Flat strands and greasy side chains offer a binder a broad but slippery surface, and charged residues around the edge decide what may approach. That is the problem posed by this site on HicA from Dyadobacter, the toxin half of a toxin-antitoxin pair. Its strands present Leu29, Tyr31, Phe42 and Tyr44. Beside them lie the lysines of a loop, and at the far end a tail combines acidic Glu91 with greasy Ile92 and Ile93. A good partner has to satisfy oil and charge side by side.

The binder is a nanobody, a single antibody domain that meets its target mainly through three loops, CDR1 to CDR3, carried on a framework. Every structure and every verdict here comes from computation; nothing has been measured.

Target sequence: MKARKSKDIQKALQKQGFESFTEKDHHQLHYLVVDGKKQAIFTYVGKAPLSPELMDTLSGQLQLSEEKMAESFFSGRLNPEKYVGMLREKEIIG

Starting binder: DVQLVESGGGLVQPGGSLRLSCAASESDLSRYTMAWYRQGPGEQRELVAVINSLGLTMYADSVKGRFTISRDNAKNMVYLLMSNLRPEDTAVYYCNRARRRPWGQGTQVTVSS

In silico complex, binder last:
């Protein structure tokens, strides 16, 4: 995975239907919402840029097992309906 | 082929507490994001709480501050501690690795005065 800045990660998450919430410990929670309902997919995003290794970890938390799809997700090129469709096919969301 | 068994449900008065348990017989849960879901009468199954493999948690708004999900990887267990229970928490509770079939039988929680 390419290294990425936190702001670019947050923009990609927002495009894919993630909402954010800052917890009392100042970690920023990002969680997937589909049809107005929270789904069992979330991650915490800090302020620091993520190394390629940490981007691999983040991709795993988002159920992005294929690098091509993960790079498309974070570059903003992935169609949100394709991401949600993959999650439904894998029975990760309802 | 993970068989998940939920337990710890029961009848409790409003304001009461229960702890639900989730056990797996054949698989190490520690690698997975685990979640509790619930289904009330005539309702669709809804997400309640999530814990990932790093121990980070997320909750449905309706239970935030009242419910606590936890895991004990040494015992291969996931728990849901429910406090300050309300009648609207009445449901069958299920644990799962996301929404993978098959679901367990669940454990009934009934909150009634």
């Amino acid at each position: 995975m390419k290294a990425r800045k936190s702001k670019d990660i947050q923009k990609a998450l927002q495009k894919q239907g993630f909402e954010s919430f800052t917890e009392k410990d100042h970690h920023q929670l990002h969680y997937l919402v589909v049809d107005g309902k929270k789904q069992a997919i979330f991650t915490y995003v800090g302020k620091a840029p993520l190394s390629p290794e940490l981007m691999d970890t983040l991709s795993g938390q988002l159920q992005l097992s294929e690098e091509k799809m993960a790079e498309s997700f974070f570059s903003g090129r992935l169609n949100p309906e394709k991401y949600v469709g993959m999650l439904r096919e894998k029975e990760i969301i309802g | 082929d993970v068989q998940l068994v939920e337990s710890g449900g029961g009848l409790v008065q409003p304001g009461g507490s229960l702890r639900l348990s989730c056990a797996a017989s054949e698989s190490d849960l520690s690698r997975y994001t685990m979640a509790w879901y619930r289904q009330g009468p005539g309702e669709q199954r809804e997400l309640v709480a999530v814990i990932n493999s790093l121990g980070l948690t997320m909750y449905a708004d309706s239970v935030k501050g009242r419910f606590t999900i936890s895991r004990d990887n040494a015992k291969n267990m996931v728990y849901l501690l429910m406090s300050n229970l309300r009648p609207e928490d009445t449901a069958v509770y299920y644990c799962n690795r996301a929404r993978r079939r098959p679901w367990g039988q669940g454990t009934q929680v009934t909150v009634s005065s």

Residues are numbered sequentially along each chain. In the starting model, the binder's CDR2 covers the strands: Val50, Asn52, Leu56 and Met58 lie against Phe42, and the backbones of Thr57 and Tyr59 hydrogen-bond to Tyr44 and Lys38. From the framework, Gln44 hydrogen-bonds to Lys37, Leu47 rests on Gln39 and Ala40, and Asp61 forms a salt bridge with Lys38. CDR3 reaches the tail through Ala98, Arg99 and Arg101.

Each design below is compared with the baseline, the best design so far. A design that ranks better becomes the new baseline; otherwise its replacements are dropped.

## Design 1: Thr57→Ser / Ala98→Trp

What happens if CDR2 trades a threonine for the smaller serine while CDR3 swaps a tiny alanine for the largest side chain available? The result is a large predicted loss, and the baseline stands. In the baseline, Thr57 hydrogen-bonds to target Tyr44 through its backbone, and Ala98 nestles against target Ile92. With both replacements, the model finds no dependable placement for the binder. Tryptophan's bulk may be too much beside Ile92, though the serine cannot be cleared of blame.

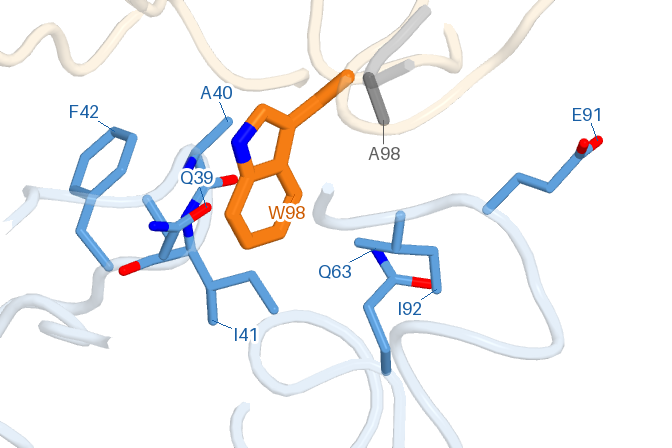
Ala98→Trp laid onto the earlier design's pose, near target Ala40, Phe42, Glu91 and Ile92, with the old side chain gray, the new one orange and the target blue. Only one of the repeated predictions is pictured each time, with dashes for its possible hydrogen bonds; the text counts only contacts that most of the models share.

## Design 2: Leu54→Glu / Arg99→Gln

Can a greasy CDR2 residue become acidic while a CDR3 arginine becomes neutral? The calculation strongly favors this design, and both replacements carry forward. Leu54 merely grazes target Gln61; Glu54 grazes Gln61 and Thr57, both polar. Gln99 keeps what Arg99 had, a backbone-to-backbone hydrogen bond with Glu91 and packing against Ile93. Elsewhere, binder Leu47 now also reaches Lys38. One plausible reason for the gain is that an uncharged glutamine sits more easily beside greasy Ile93, but the two replacements are not separated.

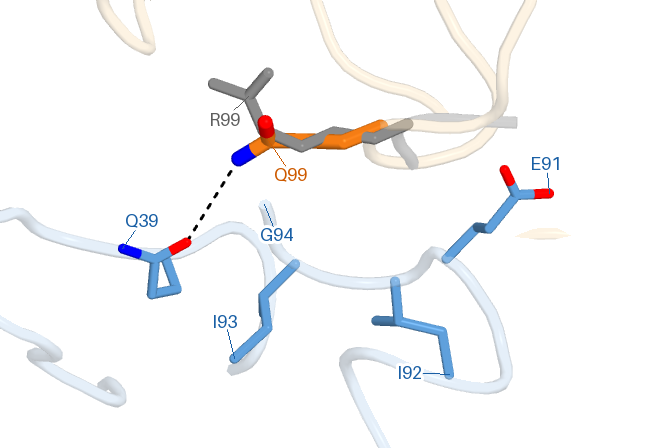
Arg99→Gln beside target Glu91, Ile92 and Ile93.

## Design 3: Arg31→Leu / Leu56→Gln

What if CDR1 loses a charge and CDR2 gains a polar side chain over the strands? This combination brings a large predicted loss, so the baseline is unchanged. Arg31 has no steady contact with the target to lose, whereas Leu56 packs against target Phe42 and Tyr44. The new model settles on no trustworthy arrangement, so no replacement contacts can be read. The contacts do not reveal which change matters.

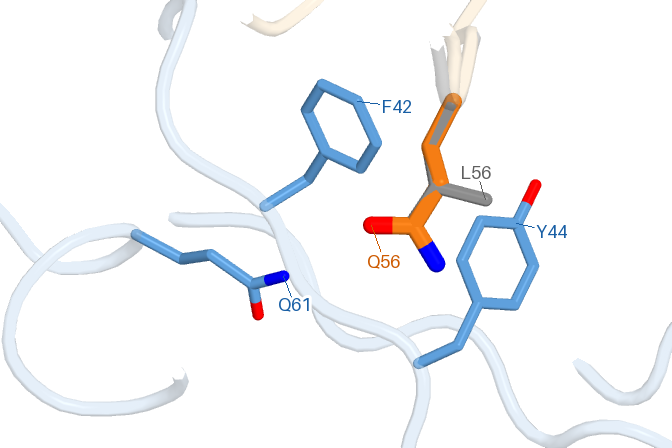
Leu56→Gln laid onto the earlier design's pose, near target Phe42, Tyr44 and Gln61.

## Design 4: Ala98→Ser / Arg100→Gly

Does CDR3 tolerate a small polar residue at 98 and no side chain at all at 100? The design is strongly disfavored by the calculation and is set aside. Ala98 packs on target Ile92, but Ser98 only brushes it. Arg100 grazes Lys90 and Glu91; Gly100 retains just a light touch on Glu91. Neighboring Gln99 also loses its backbone hydrogen bond to Glu91 and its packing on Ile93. Glycine's added flexibility may loosen this stretch of the loop.

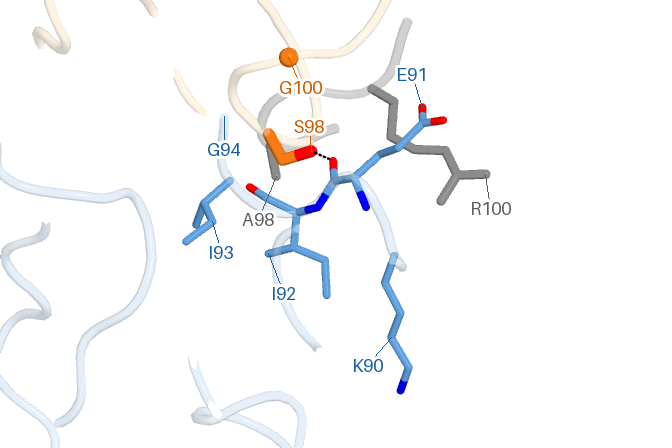
Ala98→Ser and Arg100→Gly near target Lys90, Glu91, Ile92 and Ile93.

## Design 5: Thr33→Tyr / Thr57→Ala

Could a big aromatic residue in CDR1 find a foothold while Thr57 is trimmed to alanine? The predicted loss is large, and neither replacement is kept. Thr33 makes only glancing contact with target Ala40 and Gln63, while Thr57 supplies its backbone hydrogen bond to Tyr44. Nothing reliable replaces these contacts, because the binder's placement is no longer settled. Tyrosine may be too large for the space near Ala40, but the alanine change is entangled with it.

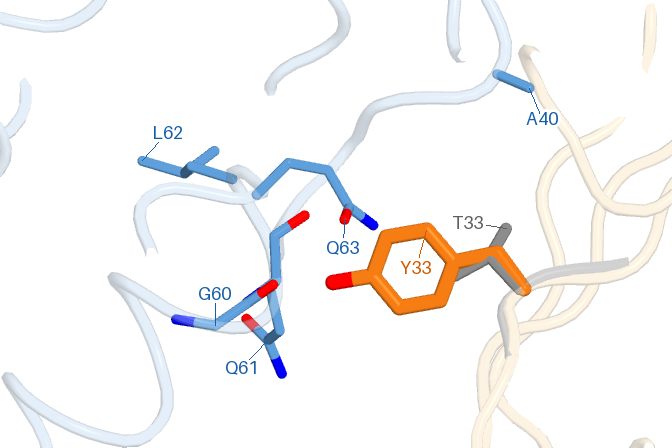
Thr33→Tyr laid onto the earlier design's pose, near target Ala40, Gln61 and Gln63.

## Design 6: Thr33→Tyr / Arg101→Leu

How does the same tyrosine fare with a different partner, a CDR3 arginine turned into leucine? Again the calculation disfavors the design by a wide margin, and the baseline holds. Thr33 lightly touches target Ala40 and Gln63, and in this baseline Arg101 only skims Glu91. Neither new residue has a placement that can be trusted. Leucine has no positive charge to offer acidic Glu91, which may contribute.

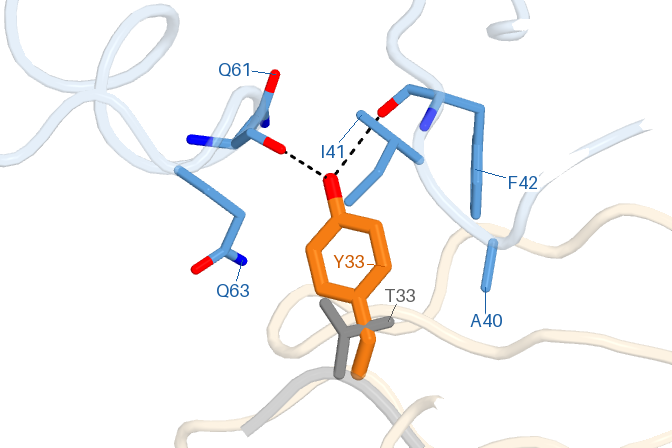
Thr33→Tyr near target Ala40, Phe42, Gln61 and Gln63.

## Design 7: Arg97→Tyr / Arg100→Gly

What if two CDR3 arginines go, one for an aromatic ring and one for glycine? A large predicted loss follows, and both arginines stay. Position 97 has no steady target contact before or after. At 100, the arginine's light touch on target Lys90 and Glu91 shrinks to Glu91 alone. The damage appears elsewhere: Met58 comes away from Leu29, and Ala98 from Ile92. Losing positive charge near Glu91 may play a part, though the contacts do not divide the blame.

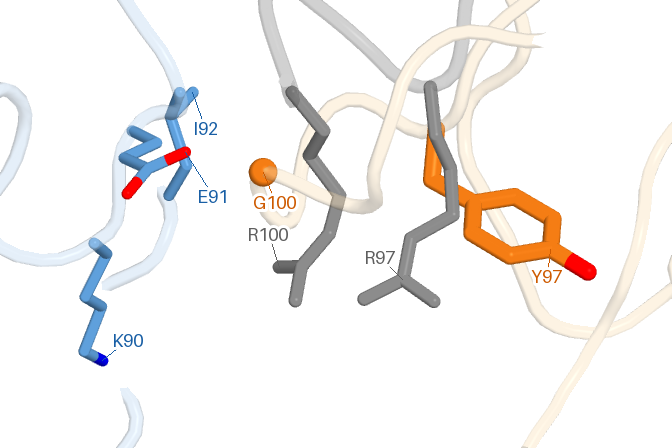
Arg97→Tyr and Arg100→Gly near target Lys90, Glu91 and Ile92.

## Design 8: Ala98→Ile / Arg100→His

Ile92 on the target is greasy, so would a larger greasy partner at 98 help, with histidine at 100? The calculation says no, by a large margin, and the baseline remains. Ala98 already packs on Ile92, and Arg100 brushes Lys90 and Glu91. With isoleucine and histidine in place, no confident arrangement emerges. Matching polarity is evidently not enough here; isoleucine's extra bulk is a possible obstacle, with histidine's role unresolved.

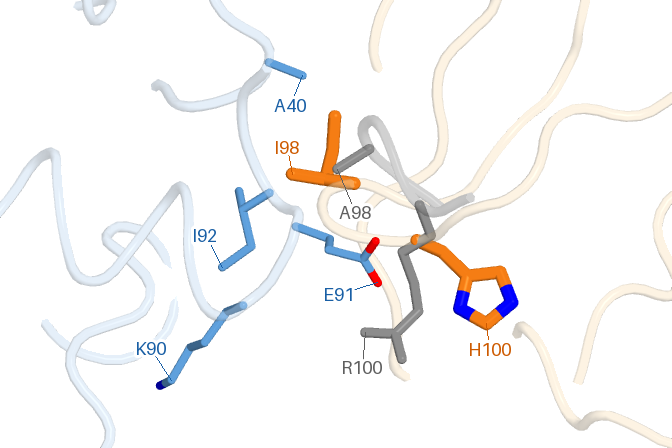
Ala98→Ile and Arg100→His laid onto the earlier design's pose, near target Ala40, Lys90, Glu91 and Ile92.

## Design 9: Asn52→Leu / Arg100→Gln

Asn52 in CDR2 lies against the ring of target Phe42. Would leucine suit that ring better, with glutamine replacing Arg100 in CDR3? This design, too, suffers a large predicted loss and is not adopted. Asn52's packing and Arg100's slight contact with Lys90 and Glu91 give way to a model without a settled interface. Leucine looks compatible with Phe42, so the contacts do not explain the result; the lost positive charge near Glu91 is one candidate.

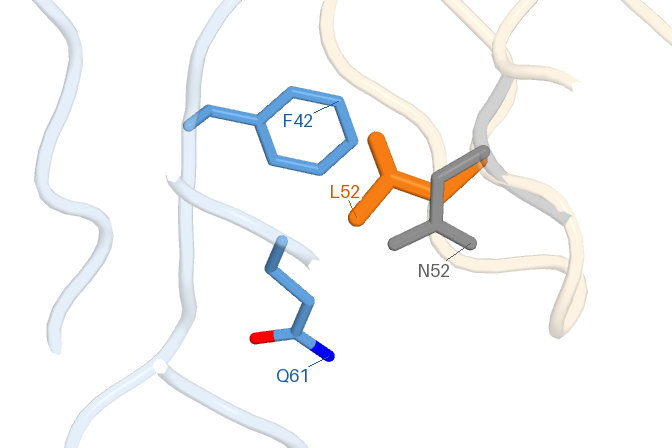
Asn52→Leu laid onto the earlier design's pose, near target Phe42 and Gln61.

## Design 10: Leu56→Glu / Gln99→Gly

Can CDR2 place an acid over the aromatic strands while CDR3 gives up its glutamine side chain? The calculation strongly disfavors it, leaving the baseline in place. Leu56 packs on target Phe42 and Tyr44; Gln99 packs on Ile93 and shares a backbone hydrogen bond with Glu91. The altered binder has no dependable pose in which to keep either set. A negative charge is probably a poor match for the two rings, but glycine at 99 may be equally costly.

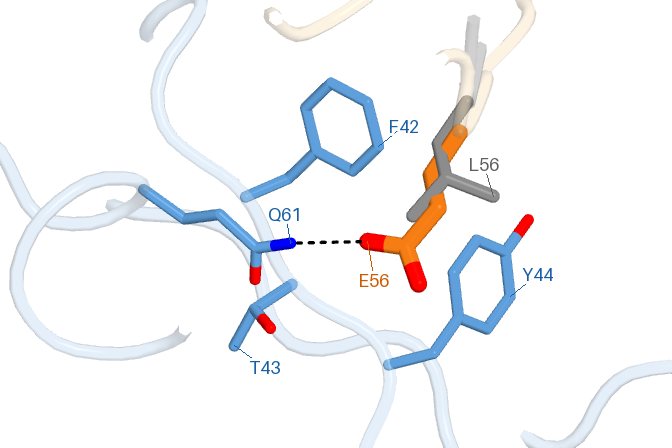
Leu56→Glu near target Phe42, Tyr44 and Gln61.

## Design 11: Leu56→Gln / Ala98→Gly

Suppose position 56 becomes neutral glutamine instead, and Ala98 shrinks to glycine. What then? There is a clear predicted gain, and both replacements join the baseline. Gln56 keeps Leu56's packing on target Phe42 and Tyr44 and adds a hydrogen bond to Gln61. Gly98 gives up packing on Ile92 for a light touch on Glu91 and Ile92, while Glu54 now packs on Thr57. The added polar contact may favor Gln56. Since the same glutamine fails beside Arg31→Leu, its partner clearly matters.

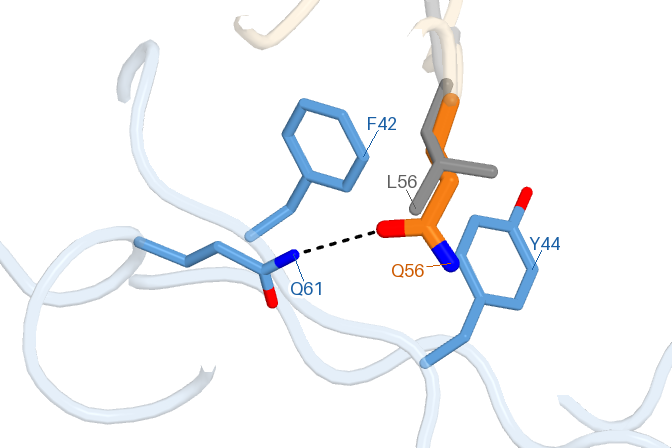
Leu56→Gln near target Phe42, Tyr44 and Gln61.

## Design 12: Glu54→Leu / Gly98→Val

Does returning position 54 to leucine, with valine at 98, improve the new baseline? It produces a large predicted loss, and Glu54 and Gly98 stay. Glu54 packs on target Thr57 and hydrogen-bonds to Gln61; Leu54 only grazes both. Val98 does gain packing on Ala40, but Gln99 shifts from Ile93 to Ile92 and drops its backbone hydrogen bond to Glu91. Leucine cannot replace the polar contact with Gln61, a likely part of the cost.

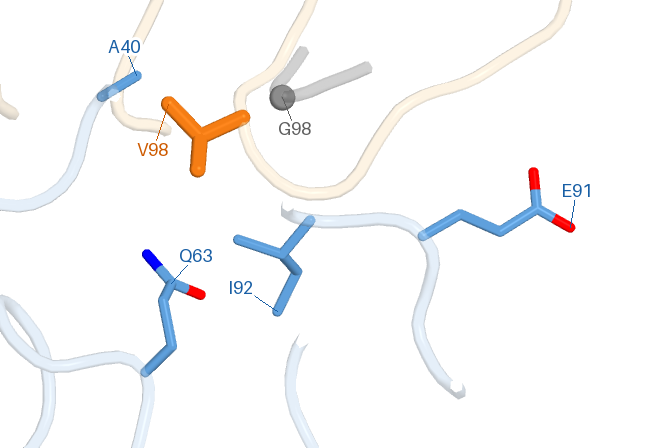
Gly98→Val near target Ala40, Gln63, Glu91 and Ile92.

## Design 13: Thr33→Tyr / Met58→Asp

What if CDR1 receives tyrosine while Met58, at the heart of CDR2, becomes aspartate? The design is heavily disfavored by the calculation, and the baseline is kept. Met58 spreads over target Leu29, Tyr31, Lys38 and Phe42, while Thr33 just touches Ala40 and Gln63. The modelled replacement has no reliable seat on the target. Aspartate is short and charged, so it likely cannot stand in for methionine's greasy coverage, though Tyr33 may add to the loss.

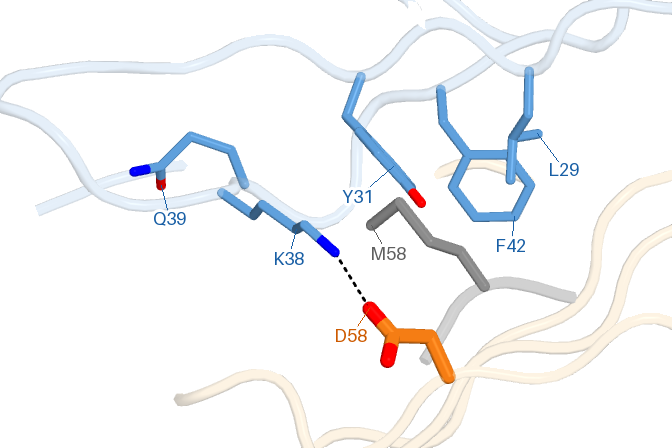
Met58→Asp near target Leu29, Tyr31, Lys38 and Phe42.

## Design 14: Asn52→Asp / Thr57→Ala

Asparagine and aspartate are almost the same size. Is the swap harmless at 52 when Thr57 also becomes alanine? Not according to the calculation, which gives a large predicted loss; neither change survives. The baseline has Asn52 packed on target Phe42 and the Thr57 backbone hydrogen-bonded to Tyr44, and no well-defined interface takes their place. Aspartate's negative charge may sit badly against Phe42, but the pair leaves the cause open.

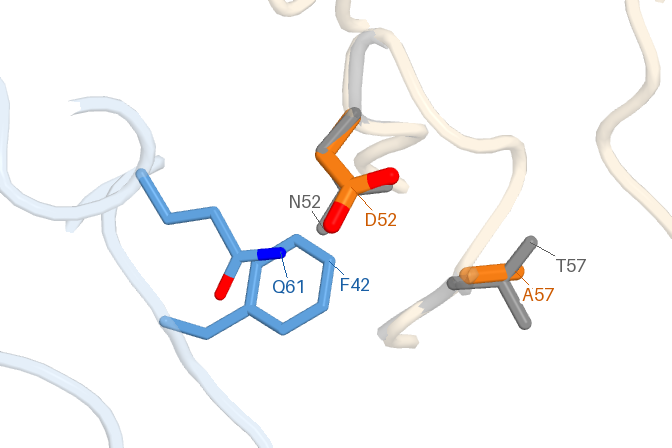
Asn52→Asp and Thr57→Ala laid onto the earlier design's pose, near target Phe42 and Gln61.

## Design 15: Gly98→Val / Arg100→Ala

If valine at 98 is paired with alanine at 100, does greasy contact with the tail pay off? The predicted loss is large, so the baseline does not move. Val98 does pack on target Ile92, where Gly98 only grazes it. But Arg100, which packs on Glu91 in this baseline, gives way to an alanine with no steady contact. Gln99 loses its backbone hydrogen bond to Glu91, Glu54 leaves Thr57, and Met58 leaves Leu29. Alanine offers Glu91 no positive charge, which may help explain the result.

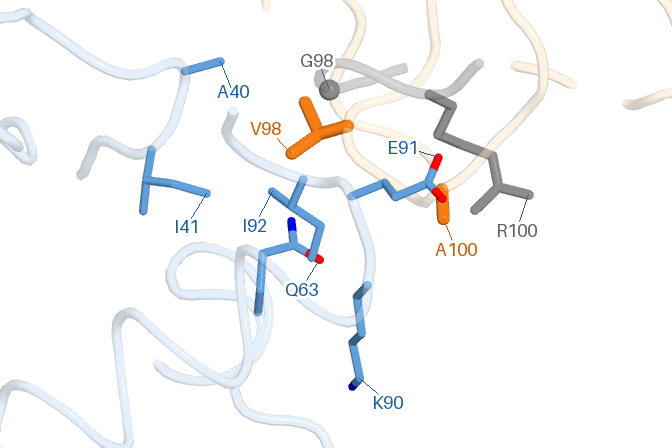
Gly98→Val and Arg100→Ala near target Ala40, Lys90, Glu91 and Ile92.

## Design 16: Thr57→Val / Arg101→Tyr

Valine closely resembles threonine in shape. Can it replace Thr57 while tyrosine replaces Arg101? The calculation strongly disfavors the combination, and both original residues remain. Thr57 gives Tyr44 a backbone hydrogen bond, and Arg101 now forms a salt bridge with target Glu91. Neither contact can be traced in the new model, which lacks a settled pose. Tyrosine carries no positive charge to balance Glu91, a likely cost, while valine's share is unknown.

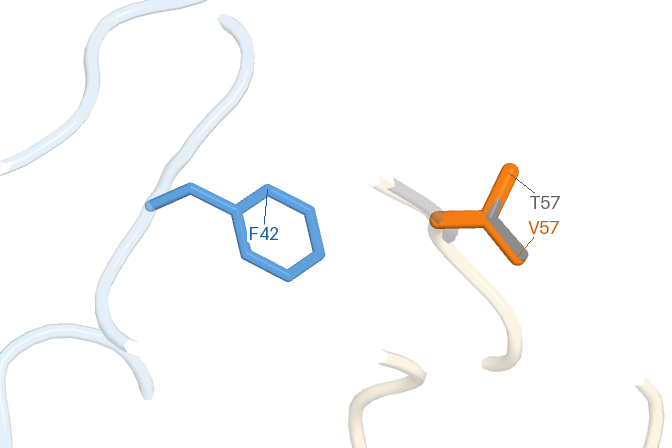
Thr57→Val laid onto the earlier design's pose, near target Phe42.

## Design 17: Ala35→Arg / Arg100→Val

What if a positive charge is added at 35 in CDR1 and another removed at 100 in CDR3? This exchange carries a large predicted loss and is not taken up. Ala35 lightly touches target Ala40, and Arg100 packs on Glu91. After the change, the binder has no arrangement firm enough to interpret. A long, charged arginine may be hard to house where a small alanine sat, though the loss at 100 is confounded with it.

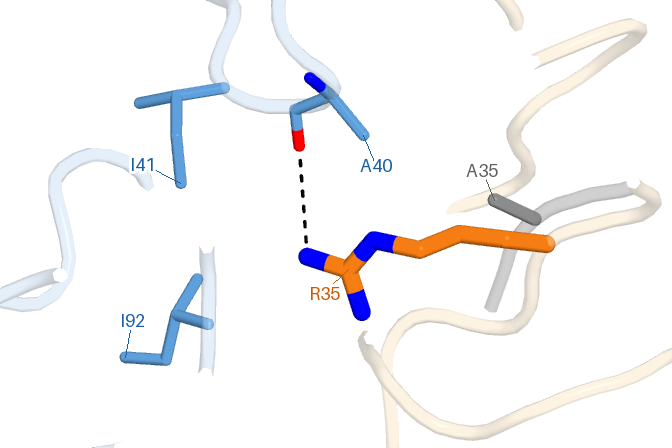
Ala35→Arg near target Ala40, Ile41 and Ile92.

## Design 18: Asn52→Tyr / Arg101→Lys

Could a tyrosine at 52 grip the strands while lysine preserves the charge at 101? It grips, yet the design takes a large predicted loss and the baseline stands. Tyr52 packs on target Leu29, Tyr31, Lys38 and Phe42, and its side chain hydrogen-bonds to the backbone of Gln39; Asn52 packs only on Phe42. But the binder has moved into a different pose, and Lys101 has no steady contact where Arg101 had its salt bridge with Glu91. Local gains evidently do not guarantee a better whole.

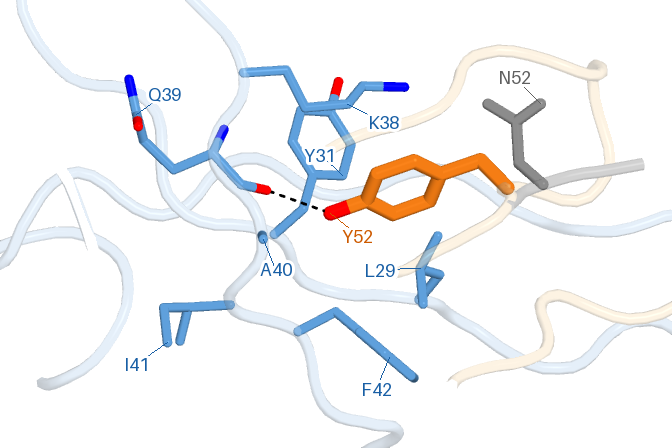
Asn52→Tyr with the old binder laid onto the new pose, near target Leu29, Tyr31, Lys38, Gln39 and Phe42.

## Design 19: Glu54→Asp / Gly98→Glu

Does position 54 need only its negative charge, and can 98 carry one too? The calculation again strongly disfavors the design, so Glu54 and Gly98 remain. Glu54 packs on target Thr57 and hydrogen-bonds to Gln61, while Gly98 lightly touches Glu91 and Ile92. No trustworthy placement survives the pair of replacements. An acid at 98 would probably be repelled by nearby Glu91; aspartate's shorter reach may also matter, but the two effects cannot be separated.

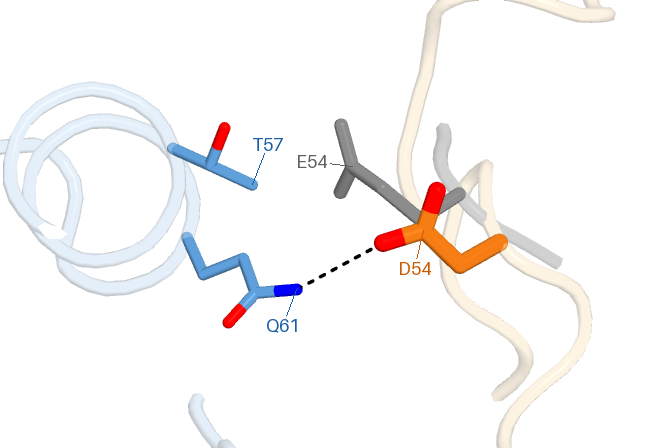
Glu54→Asp near target Thr57 and Gln61.

The overall best is therefore the design carrying Leu54→Glu, Arg99→Gln, Leu56→Gln and Ala98→Gly, which ranks far above the start by prediction.

Final design: DVQLVESGGGLVQPGGSLRLSCAASESDLSRYTMAWYRQGPGEQRELVAVINSEGQTMYADSVKGRFTISRDNAKNMVYLLMSNLRPEDTAVYYCNRGQRRPWGQGTQVTVSS

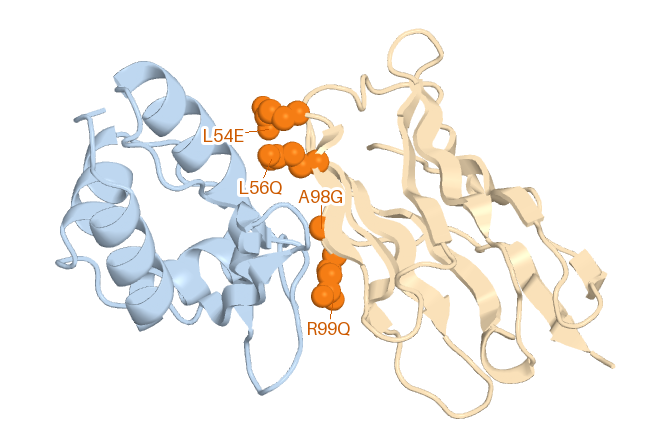
The whole final complex, with the target pale blue, the binder pale orange and the side chains that differ from the start shown as orange spheres.

## What this target wants from a binder

The predictions favor a CDR2 that combines greasy coverage with polar contacts at its rim. Met58 covers Leu29, Tyr31 and Phe42, and its one tested replacement, aspartate, fails in company. Asn52 is best left alone: leucine, aspartate and tyrosine all lose, each with a partner. At 54, glutamate is preferred for its contacts with Thr57 and Gln61. At 56, glutamine can serve both the rings and Gln61, though it succeeds only in one of two pairings. Thr57 also merits caution: serine, alanine and valine all appear in losing designs, even though its hydrogen bond comes from the backbone.

At the acidic tail, keep arginine at 100 and 101, near Glu91. Every tested substitute loses, including lysine at 101, but always alongside another change. Gln99 works beside Ile93. Position 98 seems to want something very small: glycine is in the best design, while designs with tryptophan, isoleucine, valine, glutamate or serine there lose.

Avoid tyrosine at 33, which loses with three different partners, and treat arginine at 35 with suspicion. Val50, Leu47, Gln44, Tyr59 and Asp61 also line the modelled interface, but no replacement tests them. Above all, judge the whole pose: a side chain can gain contacts while the predicted binding gets worse.